Mutating a nanobody against a GrpB family protein

An arginine projecting from a helix stood out among the hydrophobic side chains and histidines of this site on a GrpB family protein from Mammaliicoccus sciuri. The binder was a nanobody of 113 residues. All structures and binding outcomes here were computed, with no experimental affinity measurements behind them.

Target sequence: KGLIKIKKVNIEKYNLYWVNLFAKESNNIKSIFGDELHSIHHIGSTSIPHISAKPIIDIMPIVNNIDNVDKYNHDFEKFDYDVHGEYGIVNRRYFTKLDKETNKKLYHVHVYDCKDDKNINRHLAFRDFLIEFPEVAK

Starting nanobody: DVQLVESGGGLVQPGGSLRLSCAASESISGVDFDAWYRQGPGEQRELVAVIFGSGTTAYADSVKGRFTISRDNAKNMVYLLMSNLRPEDTAVYYCNRNFGIPWGQGTQVTVSS

Numbering runs sequentially along each chain, without an antibody scheme. The arginine, target R127, began in a salt bridge with binder D32, which also hydrogen-bonded to target H41. Binder F33, L47 and V50 lay against the target's helical L16, V19 and F22, while CDR2 reached its P49, H50 and I131, and CDR3 met its strand at I40. Each variant was made from the best design so far, called the parent.

Variant 1. A58->P changed a CDR2 alanine that only grazed target Y14, L16 and H50. The binder with this mutation was predicted to be a far weaker hit than the parent. No reliable pose emerged. Proline restricts the backbone and may have disturbed neighbouring binder T57, whose backbone hydrogen-bonded to target H50.

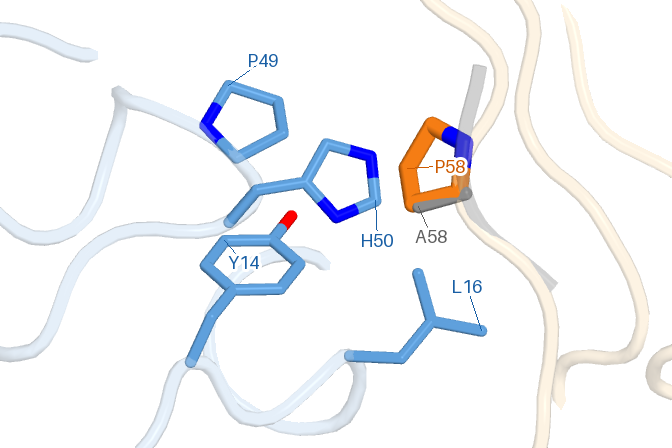
A58->P near target Y14, L16, P49 and H50, with the old side chain gray, the new one orange and target residues blue. Only one of the repeated predictions is pictured each time, with dashes for its possible hydrogen bonds; the discussion ignores those that don't recur across predictions.

Variant 2. T56->L replaced a CDR2 threonine that rested against target I131 and hydrogen-bonded to its backbone. The model pointed to greatly impaired binding and could not place the nanobody with confidence. Leucine is bulkier and has no hydroxyl, and either difference might have been responsible.

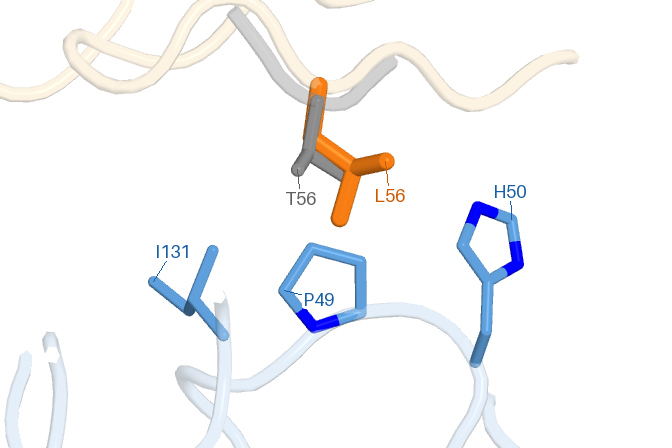
T56->L with target P49, H50 and I131.

Variant 3. N98->L removed a CDR3 asparagine that hydrogen-bonded to the backbone of target I40. Next to the parent, this variant was predicted to bind worse. The leucine found no lasting contact. Binder D32 and F99 picked up contacts with target H42 and L37, but binder F33 left target F22 and binder T56 stopped packing against target I131. The polar amide had probably helped hold the nanobody in register along the strand.

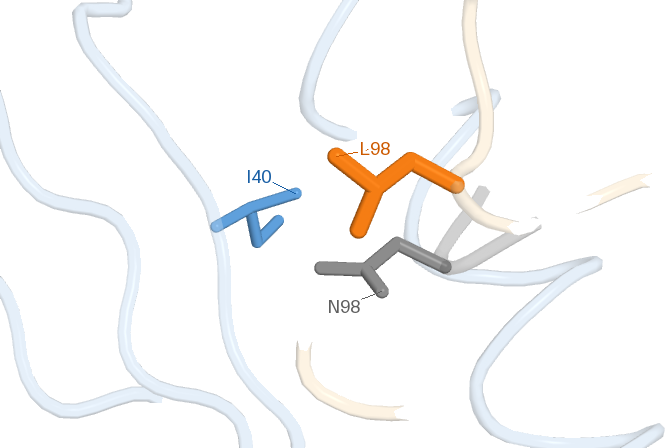
N98->L with target I40.

Variant 4. F52->W altered a CDR2 phenylalanine that lay against target P49. Grafting it onto the parent improved the predicted grip. The tryptophan kept P49 and also reached target V19 and I131, while binder D32 now packed against target R127. The larger ring seemed to bridge hydrophobic residues that phenylalanine could not span. This variant became the parent.

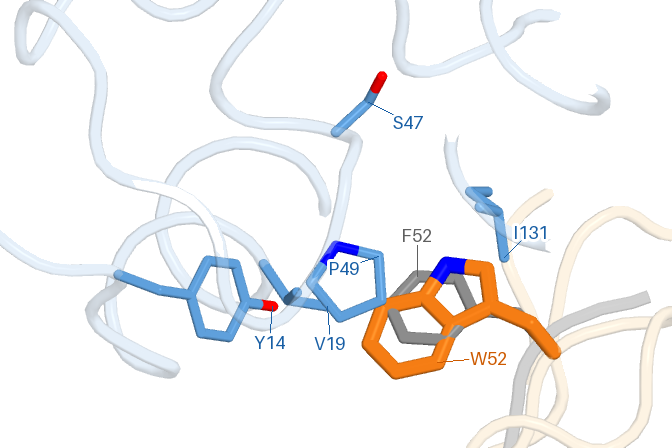
F52->W with target Y14, V19, S47, P49 and I131.

Variant 5. A58->P was tried again, now alongside W52, with the alanine still just brushing target Y14, L16 and H50. The modelled interaction was weakened. This time the proline settled against target L16 and P49, and binder W52 touched target R127, but the backbone hydrogen bond from binder T57 to target H50 disappeared. The extra packing apparently did not make up for that loss.

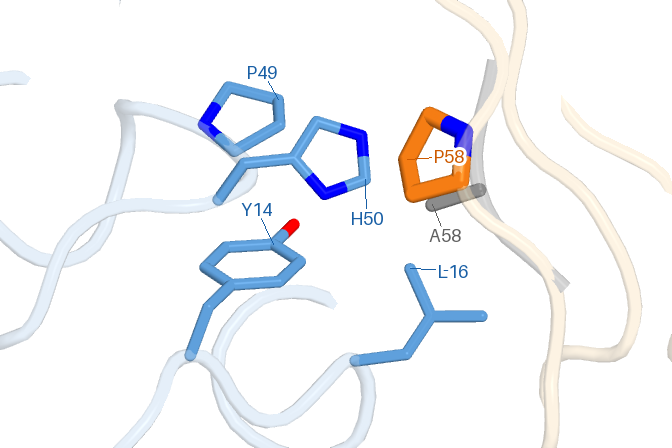
A58->P in the W52 parent, with target Y14, L16, P49 and H50.

Variant 6. Y59->R exchanged a CDR2 tyrosine that made only glancing contact with target L16. The resulting binder was a weaker predicted hit than the parent. Arginine touched L16 just as lightly, while binder S54 gained contact with target E132 and binder T56 hydrogen-bonded to the backbone of target I131. These contacts did not explain the decline.

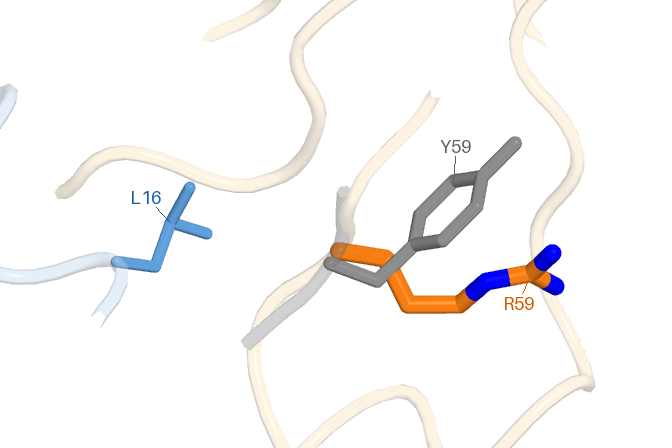
Y59->R with target L16.

Variant 7. A58->L returned to the alanine at the fringe of target Y14, L16 and H50. The computed result was severely impaired binding, with no dependable pose. Taken with the proline variants, this suggested that the position had little room for more than a methyl group, however hydrophobic its surroundings.

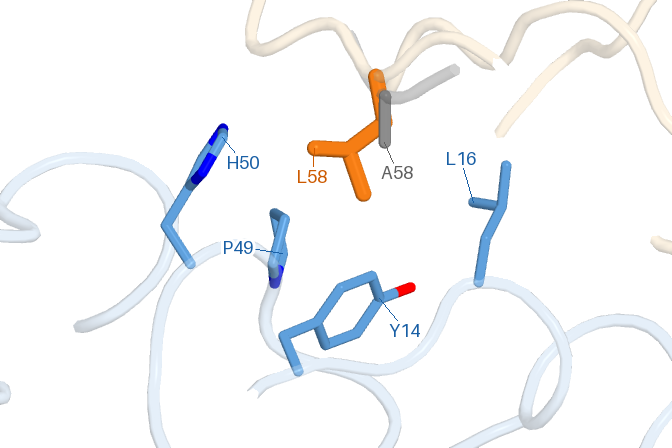
A58->L with target Y14, L16, P49 and H50.

Variant 8. S54->G trimmed a CDR2 serine that scarcely reached target I131. This variant was expected to bind about as well as the parent. The glycine only skimmed target E132, so the serine side chain had probably contributed little. The parent was kept.

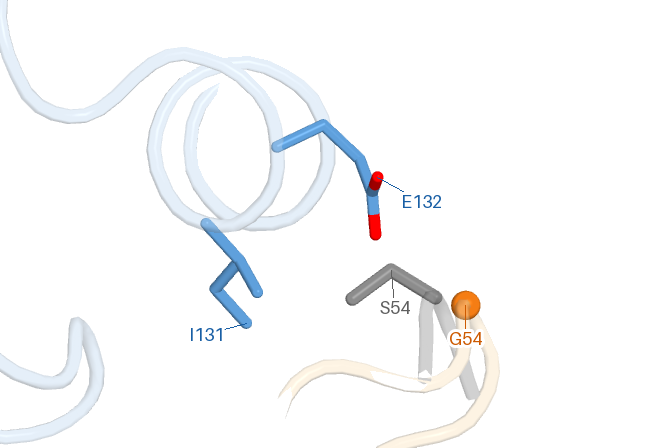
S54->G with target I131 and E132.

Variant 9. G30->A added a methyl group to a CDR1 glycine in faint contact with target H41. It loosened the parent's predicted grip. The alanine made no persistent contact, and although binder V31 gained target D128, binder D32 lost its packing against target H41 and R127 along with the salt bridge. Glycine may have allowed a loop shape that aimed D32 at the arginine.

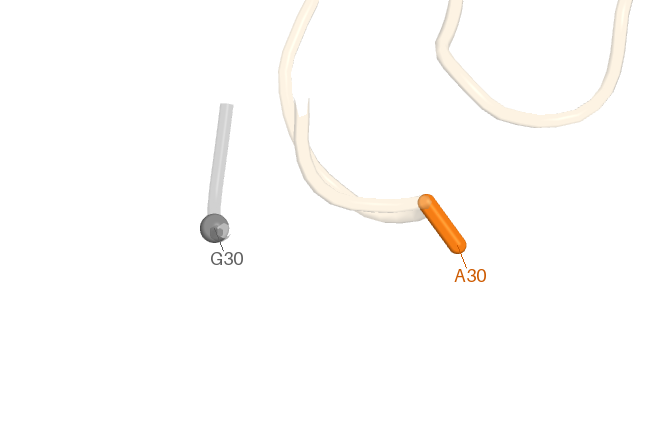
G30->A, with the old binder laid onto the new pose and no target residue close enough to draw.

Variant 10. I101->A shortened a CDR3 isoleucine that had no consistent contact with the target. The modelled interaction was strengthened. The alanine stayed clear of the target too, and binder G100 lost a backbone hydrogen bond to target K30, so the contacts did not account for the gain. An effect on the loop's own shape was one possibility. This variant, carrying W52 and A101, became the parent.

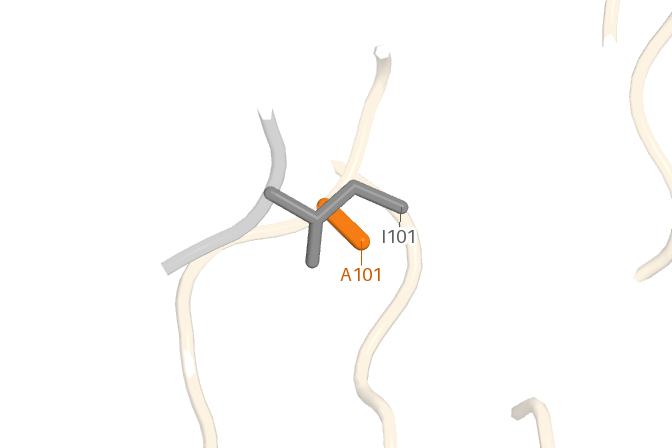
I101->A, with no target residue close enough to draw.

Variant 11. F33->S took away the CDR1 ring that sat against target V19 and F22. This binder was predicted to be a much weaker hit than the parent. Serine held no stable contact. Binder F99 took up V19 and F22 and binder G100 regained its bond to target K30, but binder V50 lost target L16 and binder N98 lost target F22 and I40. CDR3 seemed to shift toward the vacancy at the expense of its own anchoring.

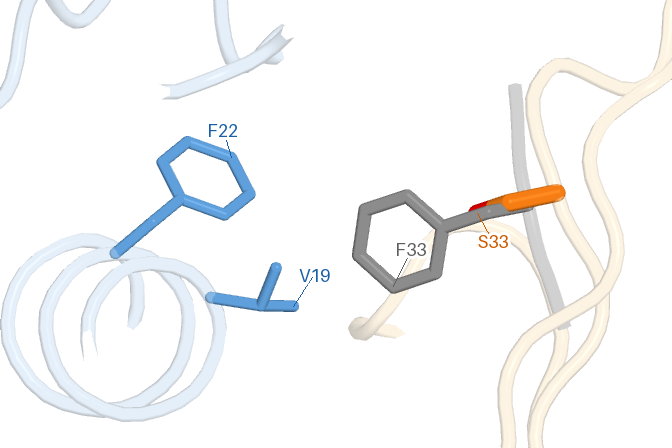
F33->S with target V19 and F22.

Variant 12. F99->N replaced a CDR3 phenylalanine lying on target S39 and I40. The prediction was for impaired binding. Asparagine only brushed target K30 and I40, probably because a small polar side chain could not cover the strand as the ring had.

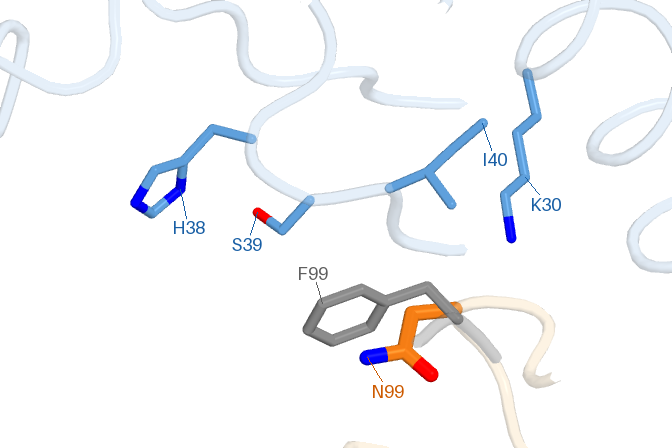
F99->N with target K30, H38, S39 and I40.

Variant 13. F33->Y added a hydroxyl to the ring that contacted target V19 and F22. Compared with the parent, this variant was predicted to bind far worse. Tyrosine kept V19 but lost F22. Binder N98 also lost target F22 and its hydrogen bond to target I40, and binder F99 left target S39. Together with the serine result, this suggested a snug, nonpolar spot that suited neither a smaller polar residue nor a longer polar ring.

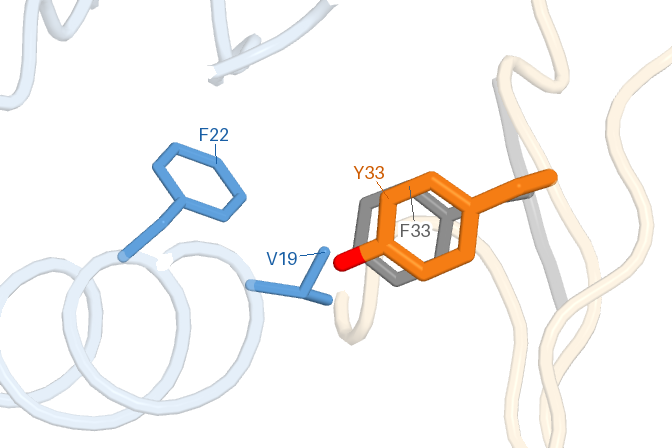
F33->Y with target V19 and F22.

Variant 14. V50->Y enlarged a CDR2 valine that nestled against target L16. The mutation sharply loosened the predicted grip, leaving no trustworthy pose. A tyrosine was probably too large for the space between the nanobody and this helix.

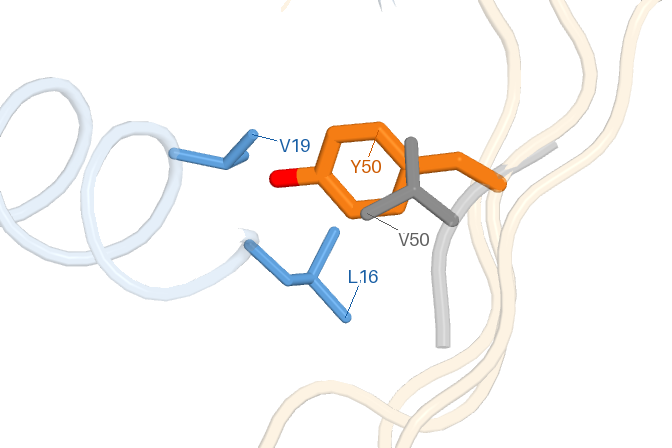
V50->Y with target L16 and V19.

Variant 15. G100->S gave a side chain to a CDR3 glycine that had no lasting target contact in the parent. The modelled interaction was greatly weakened. Serine just grazed target K30, while binder N98 lost its packing on target F22 and binder F99 lost target S39. The loop may have needed glycine's backbone freedom to position those neighbours.

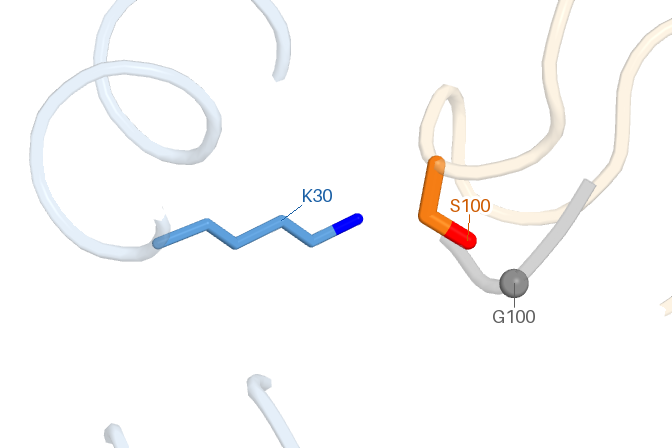
G100->S beside target K30, with the old binder laid onto the new pose.

The best design overall was variant 10, carrying F52->W + I101->A. It was predicted to bind far better than the starting nanobody, with a confidently modelled interface.

Final nanobody: DVQLVESGGGLVQPGGSLRLSCAASESISGVDFDAWYRQGPGEQRELVAVIWGSGTTAYADSVKGRFTISRDNAKNMVYLLMSNLRPEDTAVYYCNRNFGAPWGQGTQVTVSS

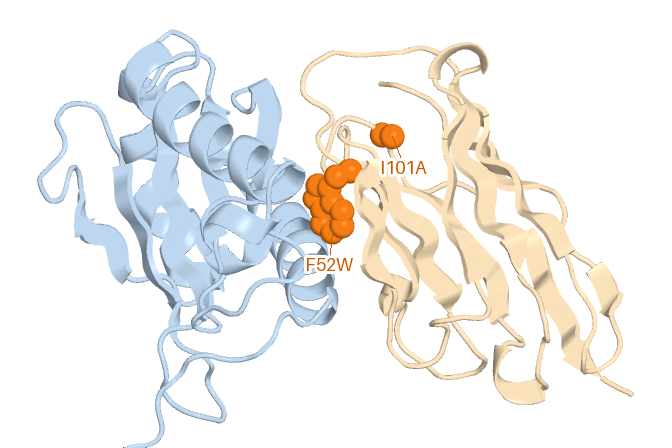
The final complex, with the target pale blue, the binder pale orange and the side chains that differ from the start as orange spheres.

The predictions favored a binder that covered the target's hydrophobic patches with closely fitted side chains: phenylalanine at binder 33 against target V19 and F22, a compact valine at 50 against target L16, tryptophan at 52 across target V19, P49 and I131, and phenylalanine at 99 on target S39 and I40. They also favored threonine at binder 56 beside target I131 and asparagine at 98 bonded to the backbone of target I40. Binder D32, L47 and T57 contacted target H41 and R127, the L16 helix, and H50, respectively, but were never mutated, so their importance remained untested.

Around this core, the predictions favored glycine at binder 30 and 100, alanine at 58 and 101, and tyrosine over arginine at 59, while 54 accepted serine or glycine. The changes to avoid, on this computed evidence, were added bulk at binder 50, 56 or 58, polar replacements at 33 or 99, loss of the amide at 98, and side chains on the glycines at 30 and 100.